# Side-chain replacements in a minibinder for an NTF2 family protein

The target is a nuclear transport factor 2 family protein from Actinomycetes.

Target sequence: MWRGWWTTRRATPRRPRRSAHPARRSPCRQINRRVRHGALGRPAPGIDCRCRAVASVAVDDTAATRQTTQEYVDRLEGRDWQGLAGLLTDDVVYEMPQTRERIRGRDAFLRFTIDYPGDWHLRVRRVVADDRMAALWLDVRVGAEQLDACVWIEVSHSGLINRIVDYWPAPYDPPPGREHLTERW

Starting binder sequence: GKPLTKEELEFLDRMAAMVERLFALAKKIDDGKATDEEVEEFRKLRRRIYREQAEFKRKRAKR

Predicted starting complex, target first:
Amino acid sequence: MWRGWWTTRRATPRRPRRSAHPARRSPCRQINRRVRHGALGRPAPGIDCRCRAVASVAVDDTAATRQTTQEYVDRLEGRDWQGLAGLLTDDVVYEMPQTRERIRGRDAFLRFTIDYPGDWHLRVRRVVADDRMAALWLDVRVGAEQLDACVWIEVSHSGLINRIVDYWPAPYDPPPGREHLTERW
Amino acid sequence: GKPLTKEELEFLDRMAAMVERLFALAKKIDDGKATDEEVEEFRKLRRRIYREQAEFKRKRAKR
């Protein structure tokens, strides 16, 4: 399946007419940061008994995670499906909390994204990264409609994306009774 | 679009093999089973794949 993303004869970008993101539940897996001794180039040489604090400071993938997160958005916006496939683990999990949907696996996620209807466009307003986690605030345009998205990205130790949580809040009218405290935009 | 040349087909076959190796290495890294040499191979291979894909797309667009 995924091998076809690297040939133009297999890319079939036809989209069905679907309007909403159907929901499915996902199990959340806790991701523990692990210092792999080989990845740091050495086991601790035993300088001081405060090794735990030093190990925590020594492992920081923030810059790489920020770059991968930016590339994720760039590949989506550019419809670069081959480049997008190269950013993902084979068992990546993609979740849409507003519809309670989960997609498991690189191939299924790519198919979903390729087939997603509409003239959607993404622009990064902000990226915040911390080690192997990132949060995105996106400006989303679908035709004339302007929306926000909040996306959480997790990367594995290899630096590939293994979890995506893609939240798209829908606008709605505020409840009555607080107009004296708020401004609308 | 346009038909693939023999050279383009051969490139895509080599690329598929490189991508297969890349993902195998990523799995070993994520499972904690990769050697330091395999981690370095992964990094070099990832850079090579991205560079060559970009060049292929550019050359094909000019054809």

All structures and outcomes here are computed predictions, untested by experiment.

## Variant 1

Q: What does A17D+V19F+D30Q do in the binder's first helix?

A: Predicted binding is reduced, and the starting design remains the parent. The variant has no reliable placement on the target. In the parent, V19 rests against target W2 and W6, while D30 hydrogen-bonds to target S156, H157 and S158. Larger side chains may disturb either site.

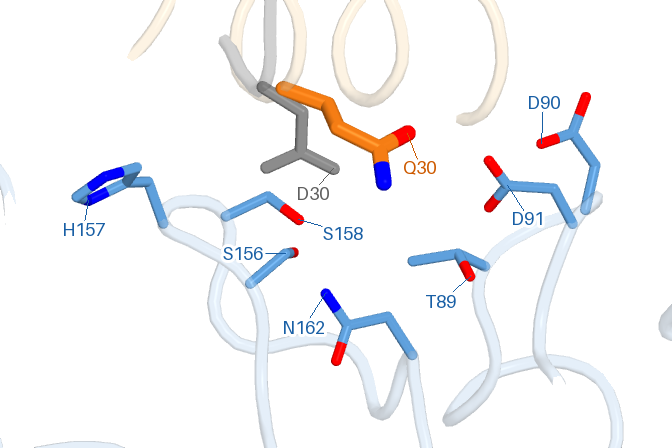
D30Q overlaid on the parent's pose near target S156, H157 and S158, with the old side chain gray, the new one orange and target residues blue. Only one of the repeated predictions is pictured each time, with dashes for its possible hydrogen bonds; a bond that most other predictions lack is treated as absent in the text.

## Variant 2

Q: How does F23M+Q53T, one replacement in each helix, fare?

A: It comes out behind in the prediction, with no dependable pose. The parent's F23 lies against target W2, G86, R106 and L160, and its Q53 against target W6. Flexible methionine and shorter threonine may cover these surfaces less well.

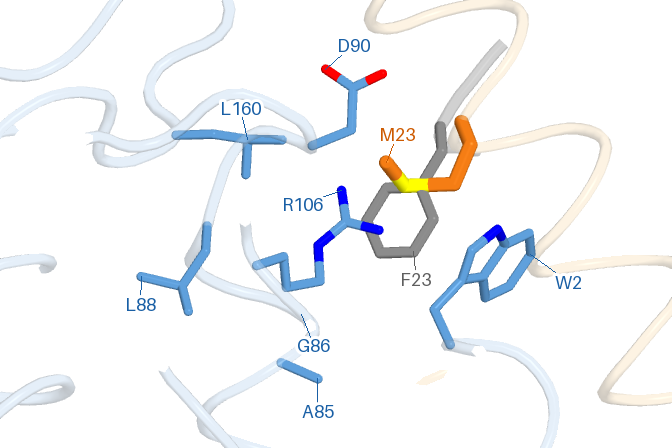
F23M overlaid on the parent's pose near target W2, G86, R106 and L160.

## Variant 3

Q: What follows from L9D+L22F in the first helix?

A: Predicted binding is greatly improved, and this becomes the parent. L9 only grazes target R9, whereas D9 forms a salt bridge and a backbone hydrogen bond with target R3. F22 reaches target L160, where L22 had no steady partner. Charge pairing and added hydrophobic contact may both help, though the pose shifts and binder E20 loses its own bridge to R3.

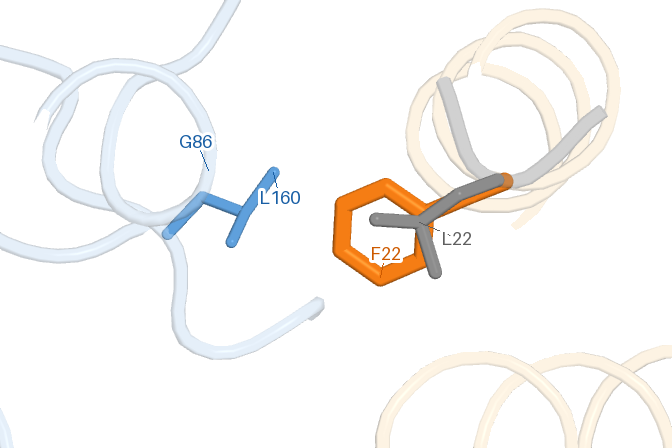
L22F beside target G86 and L160.

## Variant 4

Q: What is the effect of D9T+F23I?

A: The variant falls far behind in the prediction and cannot be placed with confidence. Neutral threonine cannot keep D9's salt bridge to target R3, and branched isoleucine may fit poorly where F23 meets target G86, R106 and L160.

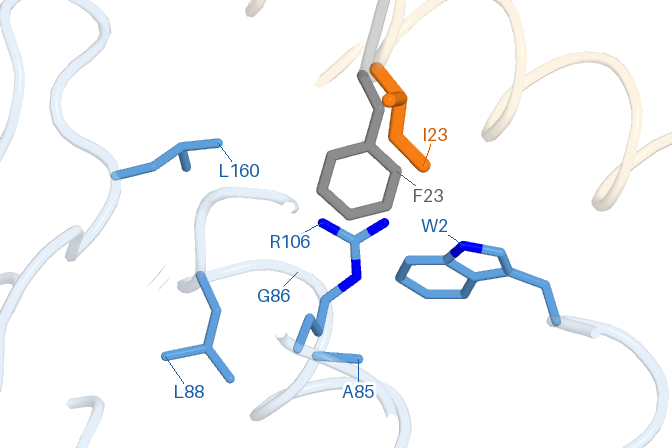
F23I overlaid on the parent's pose near target G86, R106 and L160.

## Variant 5

Q: How does G1N+A16D+Y50R compare with the parent?

A: It comes out ahead in the prediction, and all three replacements carry forward. In the second helix, R50 trades tyrosine's faint contact with target R75 for a salt bridge to target E71, a plausible source of the gain. The pose also shifts, D16 gains contact with target M1, and terminal N1 has no steady partner.

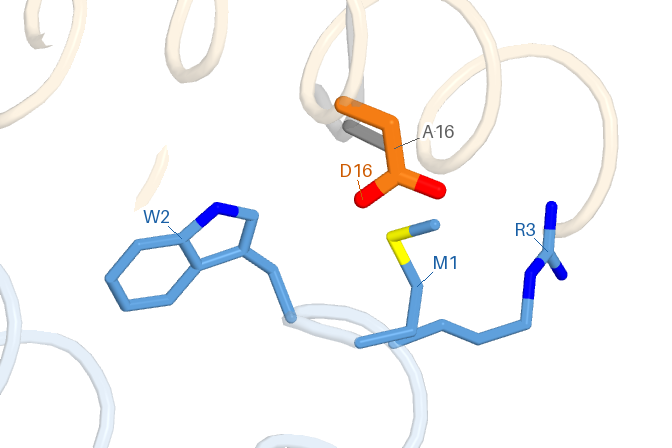
A16D beside target M1, W2 and R3.

## Variant 6

Q: What happens with L4S+V19I+Q53F?

A: Predicted binding is essentially unchanged, so the parent stays. F53 settles against target W2, W6 and Q82, more contact than glutamine makes, and I19 keeps valine's contact with W2. However, S4 in the binder's opening loop loses target T7, and binder D9 releases target R3. Gains and losses may cancel.

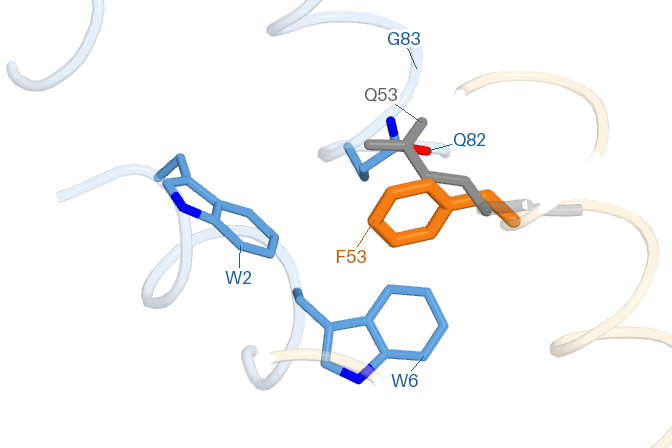
Q53F beside target W2, W6 and Q82.

## Variant 7

Q: Where does M15N+F22L leave the design?

A: Far behind the parent in the prediction. The smaller L22 gives up target L160 and only brushes G86, while N15 gains just a glancing contact with target Q82. The binder shifts, bringing its A26 onto L160 but taking V19 off target W2. This suggests that the ring at position 22 helps seat the helix.

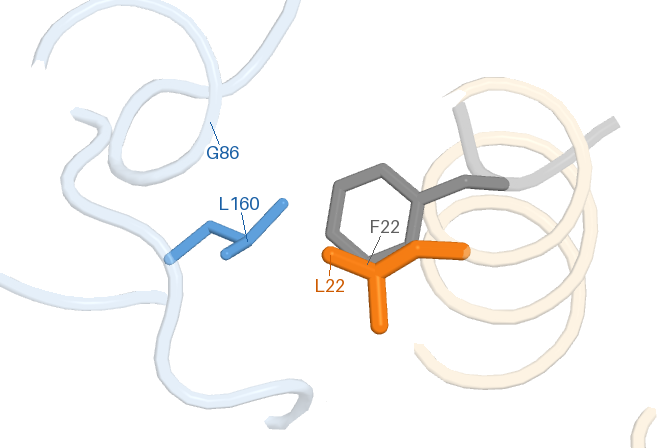
F22L beside target G86 and L160.

## Variant 8

Q: What does F23V+F56L do?

A: It sharply reduces predicted binding, leaving no trustworthy pose. In the parent, F23 contacts target R106 and L160, and F56 in the second helix contacts target W6. Smaller aliphatic side chains probably cannot supply the broad surfaces of these rings.

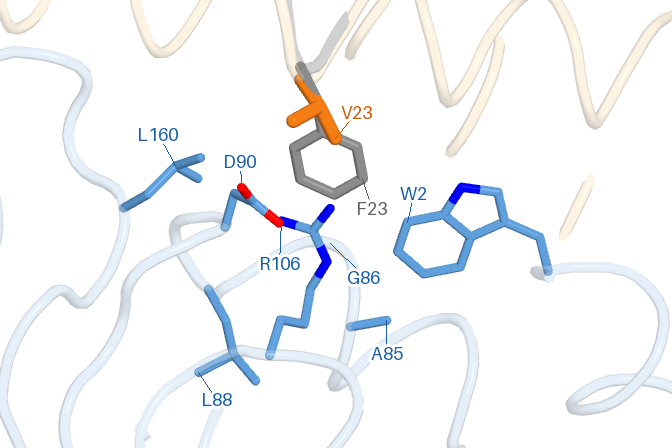
F23V overlaid on the parent's pose near target W2, R106 and L160.

## Variant 9

Q: How do the neighboring replacements F22L+F23E fare?

A: Predicted binding is greatly reduced, and the binder's placement is uncertain. Both rings that cover target L160 are gone. Glutamate could in principle pair with target R106, but its charge is probably ill suited to the hydrophobic surface alongside.

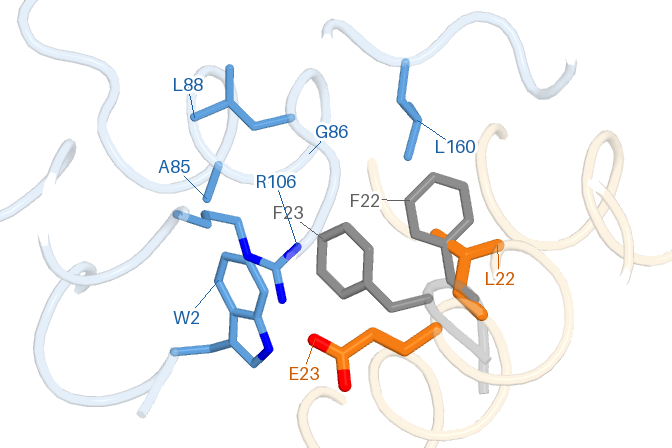
F22L+F23E overlaid on the parent's pose near target G86, R106 and L160.

## Variant 10

Q: What comes of D9A+F23L?

A: This variant ends up far behind in the prediction. A9 loses aspartate's bonds to target R3, and as the pose shifts, binder L12 and D13 lose R3 too. L23 touches target G86 and R106 but no longer L160. Either the released arginine or the missing ring could explain the drop.

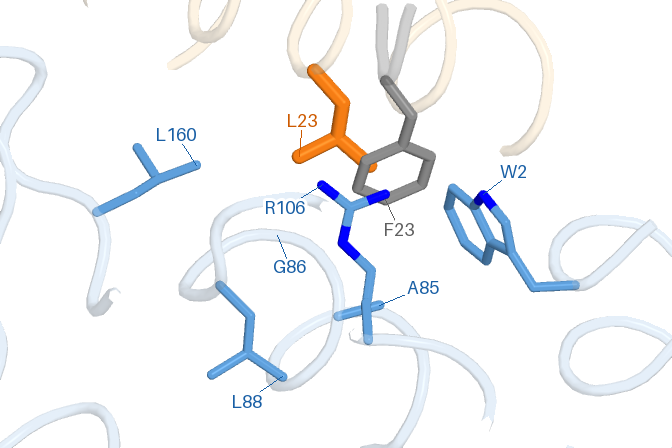
F23L beside target G86, R106 and L160.

## Variant 11

Q: How does the first helix respond to D16E+A26L?

A: Predicted binding is much reduced, and no convincing pose emerges. The parent's A26 sits just within reach of target S158 and L160, so leucine may crowd that spot. Lengthening D16 could also upset its contact with target M1.

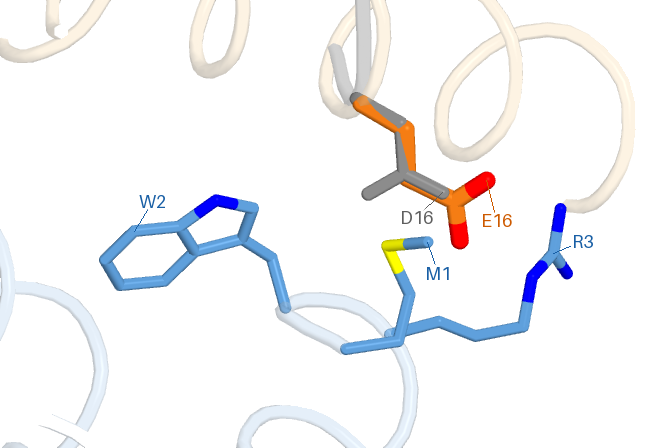
D16E overlaid on the parent's pose near target M1, W2 and R3.

## Variant 12

Q: What about M15D+D16A, which moves an aspartate along by one position?

A: Predicted binding is improved, making this the new parent. M15 has no steady partner, but D15 hydrogen-bonds to target W2 and W6 and lies against W6, which binder F11 now also contacts. Tryptophan's ring NH can donate a hydrogen bond, which may explain why a carboxylate suits this aromatic patch. A16 gives up target M1 and only skims W2 and R3.

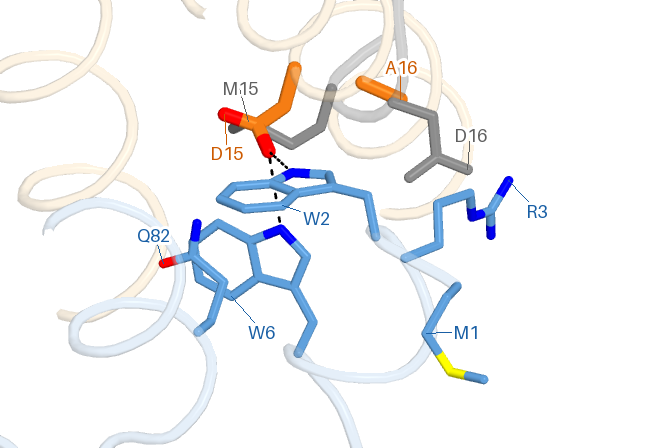
M15D+D16A beside target M1, W2, R3 and W6.

## Variant 13

Q: What is the result of F11L+F23W+F56V?

A: A large reduction in predicted binding. L11 and V56 both lose target W6, and in the shifted pose binder D15 loses its hydrogen bonds. W23 keeps target W2 and R106 but exchanges L160 for A85. The bigger ring may fit poorly, though the losses around W6 could matter as much.

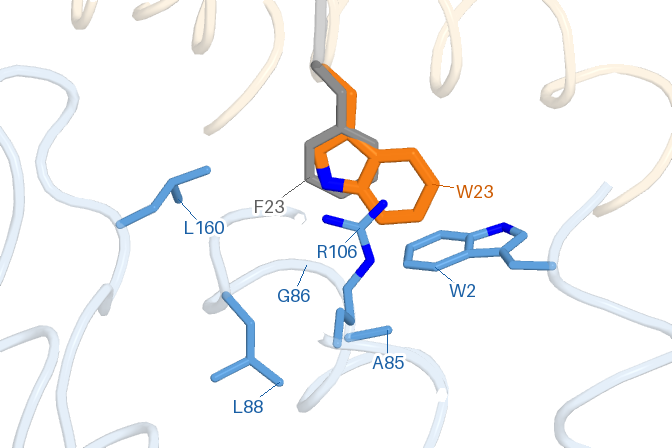
F23W beside target W2, A85, R106 and L160.

## Variant 14

Q: How does D15L+D30L+K57N perform?

A: It trails far behind in the prediction, without a credible pose. Leucine side chains cannot reproduce the hydrogen bonds from D15 to the target's tryptophans or from D30 to target S156, H157 and S158. Neutral N57 also cannot keep lysine's salt bridge to target D80.

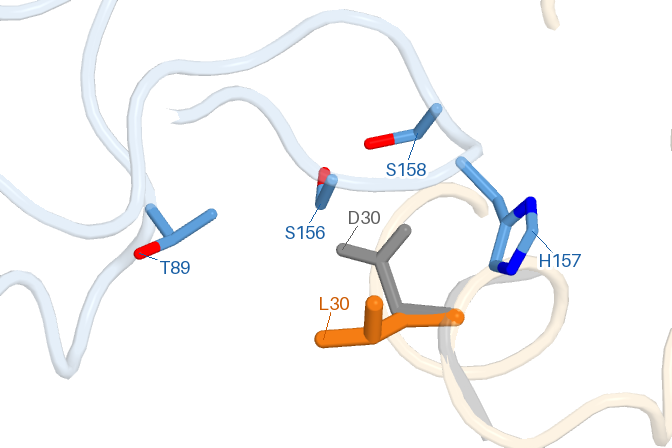
D30L overlaid on the parent's pose near target S156, H157 and S158.

## Variant 15

Q: What does D13L+D30F change?

A: Predicted binding is greatly reduced, with no reliable docking position. The parent's D13 pairs with target R3, and its D30 accepts hydrogen bonds from target S156 through S158, including the backbone. Hydrophobic replacements would probably leave these polar groups without partners.

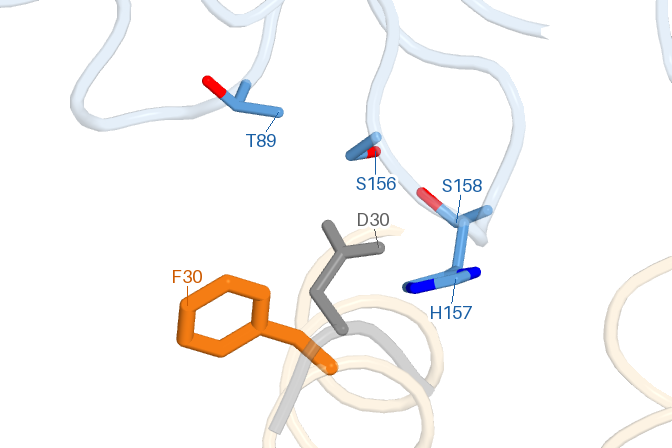
D30F overlaid on the parent's pose near target T89, S156, H157 and S158.

## Variant 16

Q: Where does D13S+D15E stand against the parent?

A: It comes out behind in the prediction. S13 holds target R3 with a hydrogen bond in place of a salt bridge. E15 keeps aspartate's charge yet loses target W2 and W6, and binder F11 also leaves W6. Side-chain length therefore appears to matter at position 15.

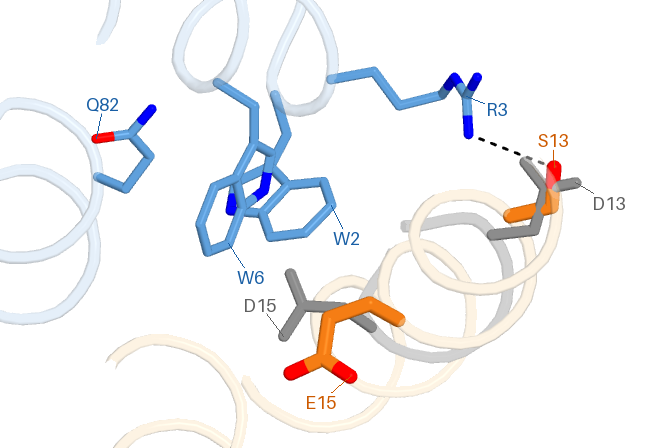
D13S+D15E beside target W2, R3 and W6.

## Variant 17

Q: What happens with F23L+F42W+K57S?

A: Predicted binding is strongly reduced, and the binder adopts a different pose. L23 meets target G86 instead of W2, R106 and L160, while S57 loses target W6 and the bridge to D80. W42 retains phenylalanine's contact with target S158, though its bulk might contribute to the rearrangement.

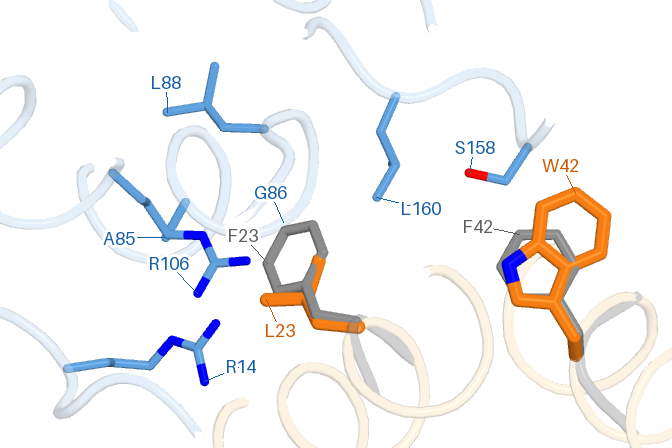
F23L+F42W near target G86, R106, S158 and L160, with the parent overlaid on the new pose.

## Variant 18

Q: How does A26T+F42L+F56W fare?

A: It lands far behind in the prediction, with its placement unresolved. The parent's A26 and F42 both lie by target S158, and its F56 rests on target W6. The altered shapes may fit poorly, but the contacts do not reveal which is responsible.

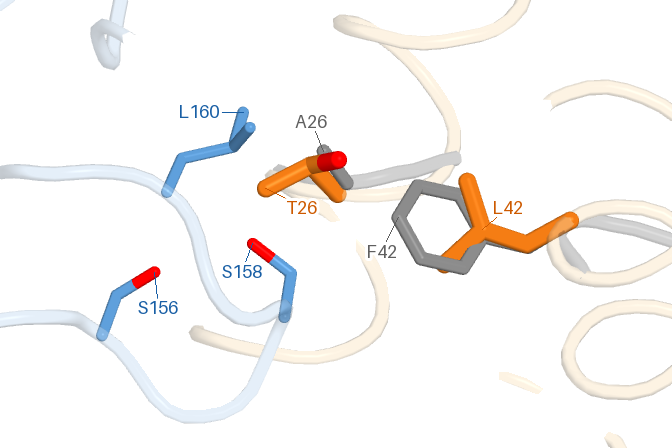
A26T+F42L overlaid on the parent's pose near target S156, S158 and L160.

## What the predictions favor

Variant 12 is the best design overall, far ahead of the start in predicted binding. It carries G1N+L9D+M15D+L22F+Y50R, with position 16 back at alanine.

Final sequence: NKPLTKEEDEFLDRDAAMVERFFALAKKIDDGKATDEEVEEFRKLRRRIRREQAEFKRKRAKR

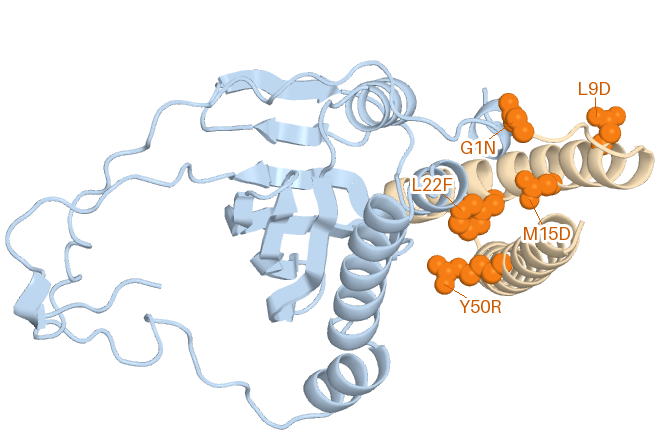
The final complex, with the target pale blue, the binder pale orange and side chains that differ from the start as orange spheres.

Every variant combines replacements, so preferences at single positions are inferences. Near the target's N-terminus, the predictions favor acidic binder residues at 9 and 13 to pair with target R3, and a short aspartate at 15 to hydrogen-bond with target W2 and W6. Binder F11, L12, V19, Q53 and F56 supply the packing around those tryptophans.

Further along, they favor phenylalanines at binder 22 and 23 against target L160, with F23 also reaching target W2 and R106. Binder D30 provides hydrogen bonds to target S156 through S158, flanked by the binder's hydrophobic I29 and F42. In the second helix, positive R50 and K57 complement target E71 and D80.

The predictions argue against replacing binder F23 or D30, since every variant that does so comes out behind. They also suggest avoiding a larger residue at 26, a longer one at 15, loss of phenylalanine at 22 or 56, and neutral side chains at 9, 13 or 57.